# Mutating an antibody Fv against ribosomal protein bS18

## The starting design

The starting design is an antibody Fv set against helices and loops of bS18, a protein of the bacterial small ribosomal subunit. All structures and binding effects here come from computation, and none has been checked by experiment.

Target: MMNSKKRQKLIRPVPRNCLFCNTKSEPDYKDVGILQKYVTERGKLLGRGRTGMCCKHQRRLARSVKHARHVALLPFVIRA

Starting design: VH: QVQLQESGPGLVKPSETLSLTCTVSGYNTSKKPNLNWIRQPFGKGLEWMGYIHTDGDAKFNPSLKNRVTISRDTSKNQFSLKLSSVTAADTAVYYCARTHKRAALDYWGQGTTVTVSS VL: DIQMTQSPSSLSASVGDRVTITCRASQDILVILNWYQQKPGKAPKLLIYYDDILDSGVPSRFSGSGSGTDYTFTISSLQPEDIATYFCQQISSPPFTFGGGTKLEIK

The two are predicted to dock like this:
Amino acid sequence: MMNSKKRQKLIRPVPRNCLFCNTKSEPDYKDVGILQKYVTERGKLLGRGRTGMCCKHQRRLARSVKHARHVALLPFVIRA
Amino acid sequence: QVQLQESGPGLVKPSETLSLTCTVSGYNTSKKPNLNWIRQPFGKGLEWMGYIHTDGDAKFNPSLKNRVTISRDTSKNQFSLKLSSVTAADTAVYYCARTHKRAALDYWGQGTTVTVSS
Amino acid sequence: DIQMTQSPSSLSASVGDRVTITCRASQDILVILNWYQQKPGKAPKLLIYYDDILDSGVPSRFSGSGSGTDYTFTISSLQPEDIATYFCQQISSPPFTFGGGTKLEIK
């Protein structure tokens, strides 16, 4: 009997309470203090489960963090 | 310079509708503000009444039991607050305040006092 | 609704003292909390947003800290012009509730 793993339907998290939607604000790469609230001690961006963001704003947050790293306002991820 | 100014009658009779206007000036009109209404009874704390977004979406404090309406007049760069069926408990200073892109109330009007009295 | 419990409700301190005010949220607000100063007869003024970020032009003696449900506002060395009522506000979830306020006076 073949033991196939059943595909589980991915349950997308429903945005719980996206701050940027609720306030009609947007992530900005220049707002380092705000961006730092969404990265770990090692500089990794928090996932949507932790941020509560909708998909749109999570992507924009990620882009803002990437931009801030490139202009040396935030460090790149530290894996050690 | 961004400025917000509340205007409207300072005296309203019980059971009537309180109506206030917030006029926004000194702002790039392509970045029209999202507006909040906040009130403060004398010697008491602040109560968030609701907001309206630039797209017309609005949210209201449930404590006001659907008595509150916030609307926007884009042609005049003005926002309105209406509070129906007022009582003496609605006597307060009323503020309009802008939500900045950093999710904070960074500009406030000077406030206008509304007294509910016979 | 998220309730914000602010303490103390009033406070007397001397010039130069370190002043601490706390706000406790009824649930995790993910550091999405602002602090406002209101001088007598004036509208509130934003001091601190996102827990610990000073608004432009705010003196460095003002600071914030906290996480989860517990947040603290500090004035490192009280000045005479700091006489005011201070409010916290959560903006994590509507309705965007304020703390009850702390009236700060000079001894």

Numbering is sequential along each chain. Antibody residues are labelled heavy or light, and unlabelled residues belong to the target.

The heavy chain covers the target from Asn22 to Ser25, with heavy Asn34 hydrogen bonding to the Thr23 backbone and heavy Asp55 pairing with Lys24. Heavy Arg102 forms a salt bridge with Asp31. Light Tyr50 lies against Leu19, Ile34, Lys37 and Tyr38, light Asp52 pairs with Lys37, and CDR-L3 reaches Asn17 and Asn22.

Each mutant is built from, and compared with, the working design, the best so far. Mutations come in groups, so individual contributions can only be inferred.

## Light I32F/I53T

This mutant is predicted to destabilize the complex and is set aside. Light Ile32 in CDR-L1 rests on Leu19, and light Ile53 in CDR-L2 on Gly33 and Ile34. The mutant has no reliable pose, but phenylalanine may crowd the first site, while threonine offers less nonpolar surface to the second.

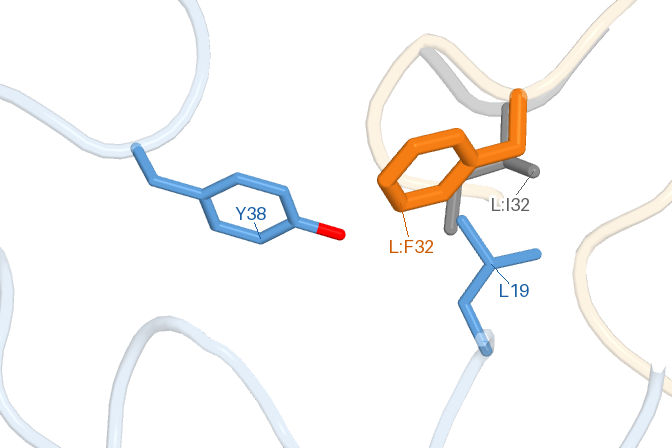
Light I32F near target Leu19 and Tyr38, with the old side chain gray, the new one orange and target residues blue. Only one of the repeated predictions is pictured each time, with dashes for its possible hydrogen bonds; some don't hold up in repeat predictions, and the text doesn't count them.

## Heavy N34Y/H53T and light D52E/S92L

Predicted affinity decreases, and the working design stands. The original residues hold four places: heavy Asn34 and heavy His53 meet Thr23 and Lys24, light Asp52 pairs with Lys37, and light Ser92 bonds to Asn17 through its backbone. The mutant cannot be placed with confidence, leaving the cause unclear.

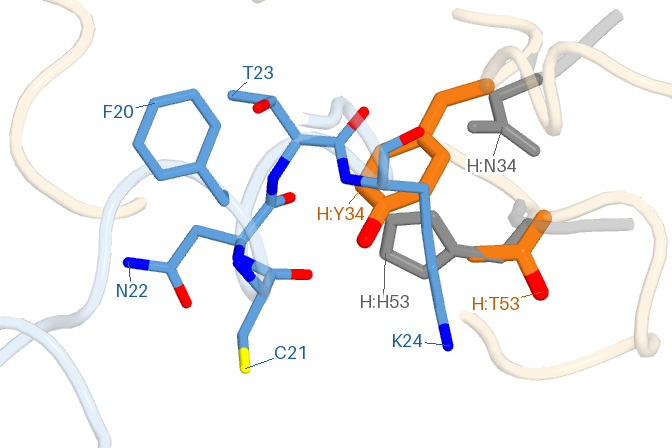
Heavy N34Y/H53T, laid onto the earlier design's pose, beside target Phe20 to Lys24.

## Heavy K101R and light Y50F

The modelled interaction gets stronger, and this becomes the working design. In CDR-H3, heavy Lys101 offers a backbone hydrogen bond to Ser25, whereas arginine forms salt bridges with Asp28 and Asp31. Its broad guanidinium group plausibly suits these neighboring carboxylates. Light Phe50 keeps the tyrosine's packing and adds a backbone hydrogen bond to Lys37.

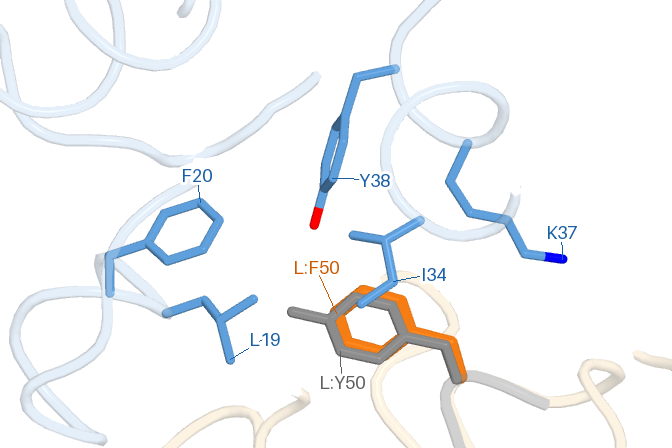
Light Y50F among target Leu19, Phe20, Ile34, Lys37 and Tyr38.

## Heavy T99N and light I32V/I53L/S92F

These mutations are predicted to stabilize the complex, and all are kept. Heavy Thr99 has no steady contact at this stage, but asparagine hydrogen bonds to the Thr23 backbone. Light Leu53 extends its packing from Gly33 and Ile34 to Lys37, whose long hydrocarbon stem suits a nonpolar neighbor. Light Phe92 trades serine's side-chain bond to Asn17 for packing, retaining the backbone bonds. The smaller light Val32 only grazes Leu19.

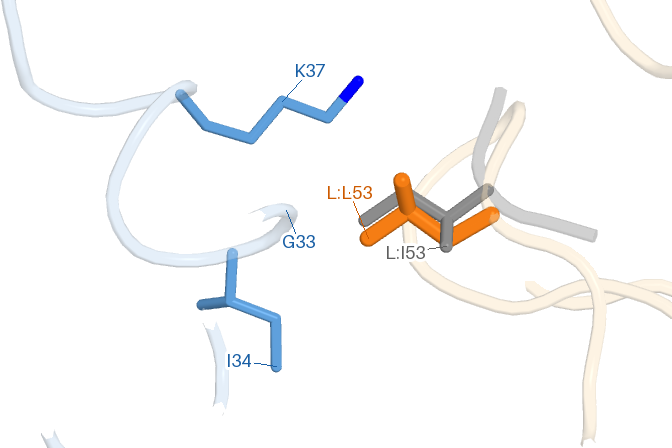
Light I53L against target Gly33, Ile34 and Lys37.

## Heavy Y51A/H100S and light F50Y/P94L

Predicted affinity increases, so the group carries forward. The restored light Tyr50 hydrogen bonds to Tyr38, though it loses the phenylalanine's Leu19 packing and backbone bond to Lys37. Light Leu94 replaces proline against Asn22, and light Leu30 gains contact with Tyr38. Heavy Ala51 gives up tyrosine's hold on Asn22 and Lys24, while heavy position 100 stays marginal at Ser25.

Both directions of the light position 50 swap accompany predicted gains, suggesting that the ring matters more than the hydroxyl.

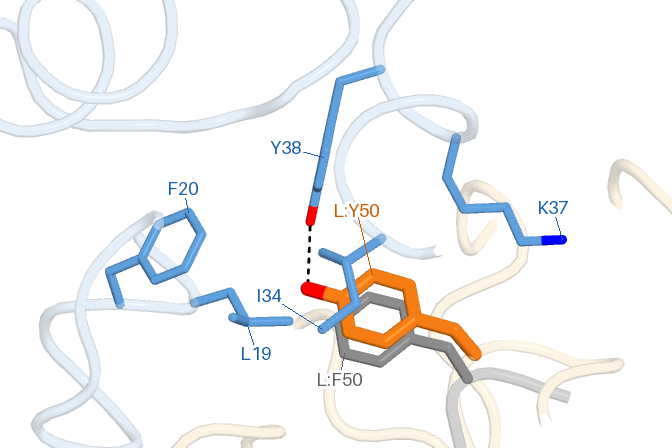
Light F50Y among target Leu19, Phe20, Ile34, Lys37 and Tyr38.

## Heavy A103G and light D51S

The modelled interaction strengthens, giving a new working design. Heavy Ala103 packs against Leu19 and Thr23, whereas glycine merely brushes Thr23 and Ser25. Light position 51 has no steady target contact with either residue. The contacts do not explain the gain, although glycine might let CDR-H3 settle differently.

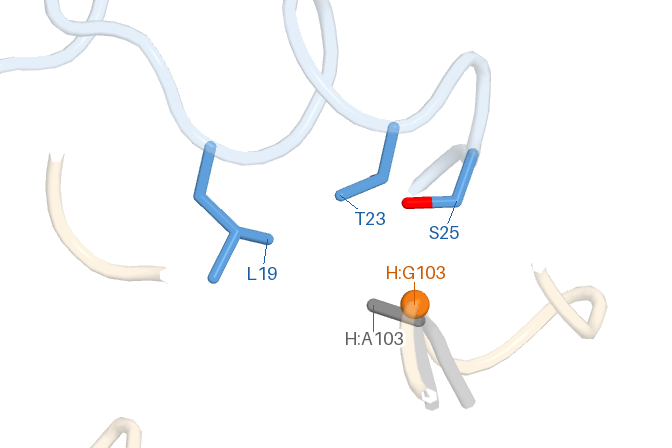
Heavy A103G near target Leu19, Thr23 and Ser25.

## Light L53E/F96L

Predicted affinity decreases sharply, and the mutant is dropped. Light Leu53 covers Gly33, Ile34 and Lys37, and light Phe96 in CDR-L3 covers Asn22 and Thr23. No dependable pose emerges. Glutamate may be costly on a largely nonpolar patch despite the nearby lysine, and leucine lacks the ring's broad face.

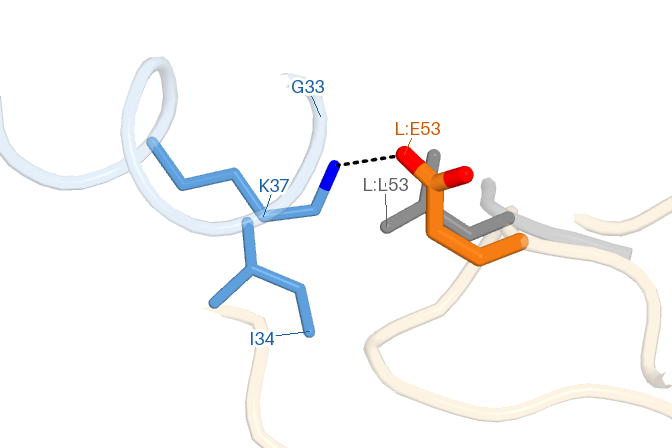
Light L53E beside target Gly33, Ile34 and Lys37.

## Heavy H53A/N99T

The pair is predicted to destabilize the complex and is not kept. Heavy position 53 still packs on Lys24, and heavy position 99 on Thr23. Alanine presumably covers less of the lysine than histidine does, but the unchanged partners offer no clear explanation.

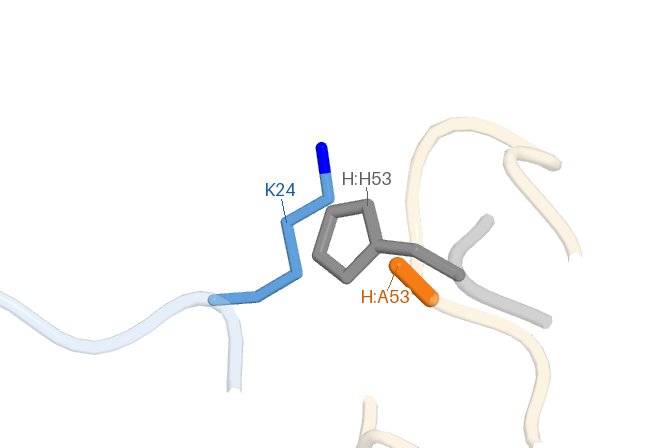
Heavy H53A beside target Lys24.

## Heavy H53M and light L30G/I91P/L94V

The modelled interaction gets much weaker, leaving the working design unchanged. Light Leu30 in CDR-L1 now nestles among Tyr38, Leu46, Arg50 and Thr51, and glycine abandons them all. Light Pro91 scarcely reaches Leu19, where isoleucine packs, and light Val94 loses Asn22. Heavy Met53 stays on Lys24, but heavy Asp57 loses its salt bridge there. The widespread loss of packing is a likely cause.

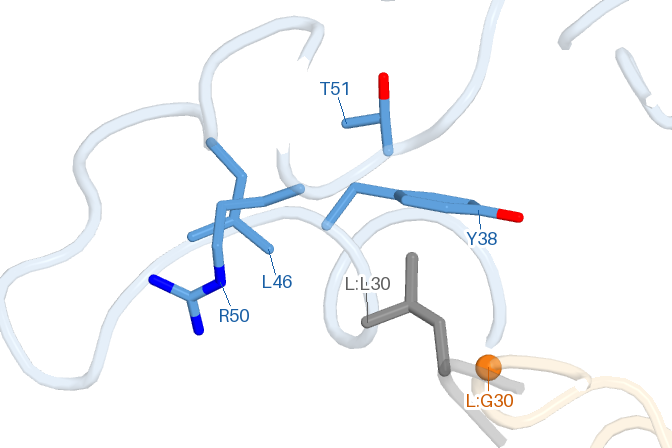
Light L30G near target Tyr38, Leu46, Arg50 and Thr51.

## Light D28K/L30Y

This mutant is predicted to destabilize the complex greatly and is discarded. Light Asp28 pairs with Arg50, whereas lysine carries the same charge as that arginine and makes no steady contact. Light Tyr30 only skims Arg50 and loses leucine's other partners. Alongside the glycine mutant, this suggests that the site needs a particular shape, which extra bulk cannot supply.

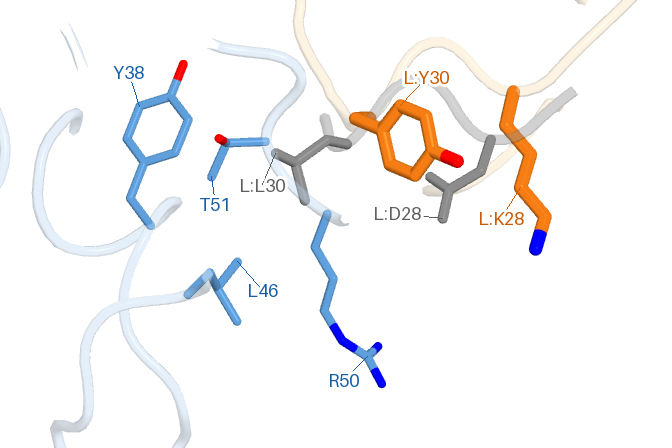
Light L30Y/D28K near target Tyr38, Leu46, Arg50 and Thr51.

## Heavy N34S and light F92H

Predicted affinity decreases, so neither mutation stays. Heavy Asn34 in CDR-H1 packs against Thr23 and Lys24, which the shorter serine hardly reaches. Light Phe92 is by now peripheral, as is its histidine replacement. Heavy Asp57 also loses packing on Lys24, and light Leu30 on Leu46, suggesting a generally looser fit.

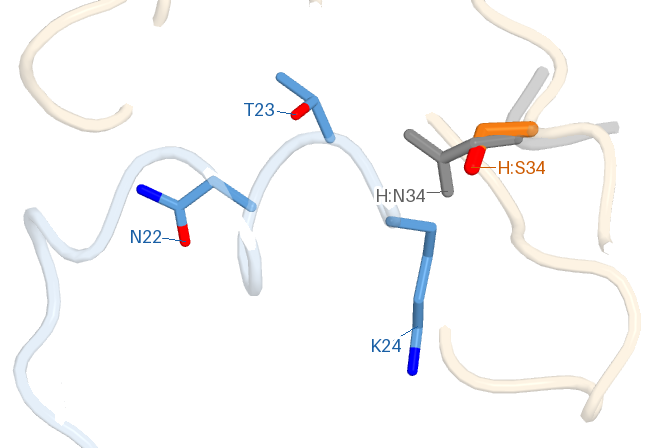
Heavy N34S beside target Asn22, Thr23 and Lys24.

## Light V31A/L94F

The modelled interaction weakens, and the working design is retained. Light position 31 still touches Lys37, though alanine has less surface to offer. Light Phe94 keeps leucine's Asn22 contact and adds a backbone hydrogen bond to Asn17. Heavy Asp57 loses its packing on Lys24, but the contacts only partly account for the result.

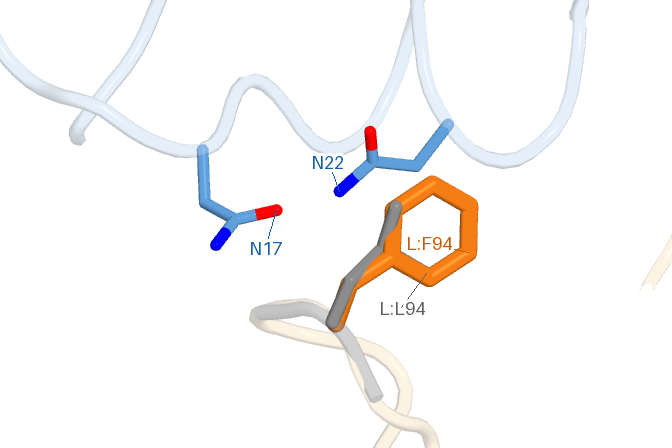
Light L94F beside target Asn17 and Asn22.

## Heavy N34E and light F92K

These mutations are predicted to destabilize the complex and go no further. Heavy Glu34 keeps packing on Lys24 without forming a salt bridge, and it loses Thr23. Light Lys92 bonds to the Thr51 backbone, and heavy Lys59 to that of Asn22. These new bonds may not repay the lost packing and the cost of stripping water from charged groups.

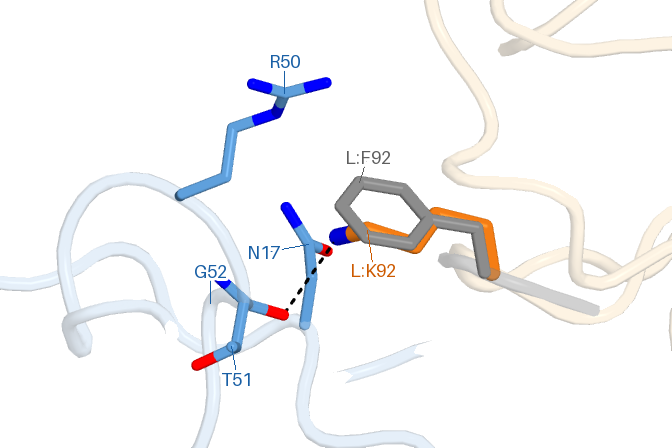
Light F92K near target Asn17, Arg50, Thr51 and Gly52.

## Light V32Y/L94M

Predicted affinity decreases steeply, and the pair is rejected. Light Tyr32 keeps valine's Leu19 contact and adds packing and a hydrogen bond with Tyr38, while light Met94 stays on Asn22. Across the interface, however, heavy Asp55 loses its Lys24 salt bridge. Heavy Asn34 and heavy Asn99 stop packing on Thr23, though the latter gains a bond to its backbone. The large ring may shift the whole Fv, consistent with the earlier phenylalanine mutant.

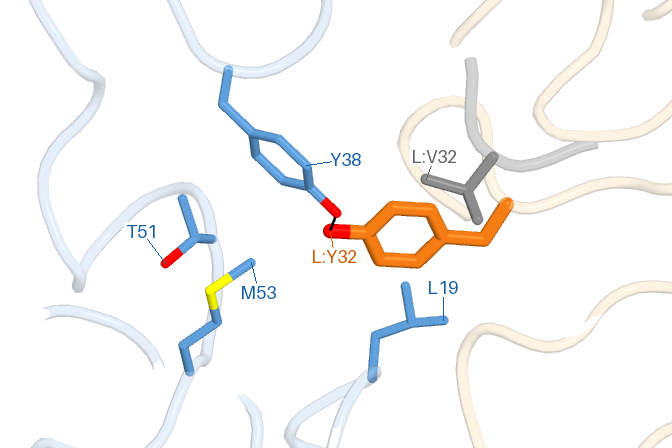
Light V32Y among target Leu19, Tyr38, Thr51 and Met53.

## Heavy N34D/S100A and light D52S/L94V

The modelled interaction becomes far weaker, and the working design stands. No trustworthy pose is available. Light Ser52 cannot replace aspartate's salt bridge with Lys37, heavy Asp34 puts charge where asparagine packs on Thr23 and Lys24, and light Val94 may again fall short of Asn22. Heavy Ser100 makes little contact to begin with.

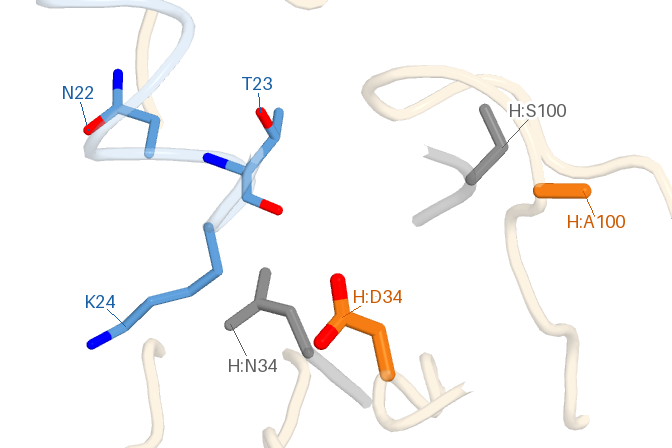
Heavy N34D/S100A near target Asn22, Thr23 and Lys24.

## The final design

The best design is the one completed by heavy A103G and light D51S. Relative to the start, it carries heavy Y51A/T99N/H100S/K101R/A103G and light I32V/D51S/I53L/S92F/P94L. Its predicted affinity is much higher, and its interface is modelled with confidence.

Final design: VH: QVQLQESGPGLVKPSETLSLTCTVSGYNTSKKPNLNWIRQPFGKGLEWMGAIHTDGDAKFNPSLKNRVTISRDTSKNQFSLKLSSVTAADTAVYYCARNSRRGALDYWGQGTTVTVSS VL: DIQMTQSPSSLSASVGDRVTITCRASQDILVVLNWYQQKPGKAPKLLIYYSDLLDSGVPSRFSGSGSGTDYTFTISSLQPEDIATYFCQQIFSLPFTFGGGTKLEIK

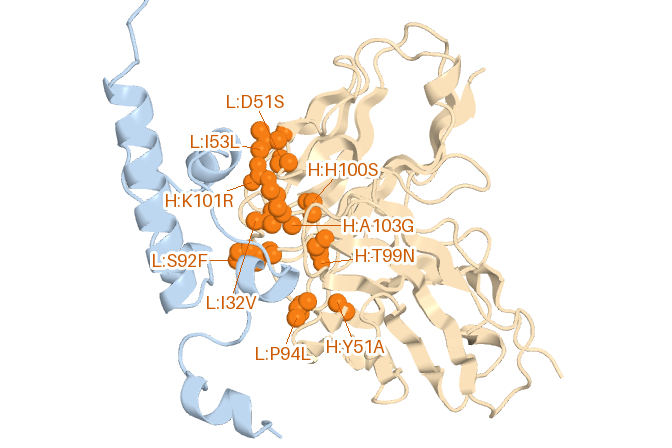
The final complex, with the target pale blue, the binder pale orange and side chains that differ from the start as orange spheres.

## What this target wants from a binder

The predictions favor complementary charges. Heavy Arg101 and heavy Arg102 meet the acidic patch of Asp28 and Asp31. Aspartates meet the basic residues: heavy Asp55 and heavy Asp57 at Lys24, light Asp52 at Lys37, and light Asp28 at Arg50.

They also favor nonpolar side chains of the proper size. Leucine suits light position 30 by Tyr38 and Leu46, light 53 by Ile34, and light 94 by Asn22. An aromatic ring at light 50 covers Ile34, Lys37 and Tyr38, while light Val32 and light Ile91 flank Leu19. Around Thr23 and Lys24, the preferred set is heavy Asn34, heavy His53, heavy Asn99 and light Phe96.

The predictions argue against aromatic bulk at light 32, polar residues at light 53, glycine or tyrosine at light 30, and removal of the aspartates facing Lys37 and Arg50. Every mutant replacing heavy Asn34 or heavy His53 also fares worse. Although no mutation is tested alone, the pattern favors preserving the fit of both chains over adding a local hydrogen bond.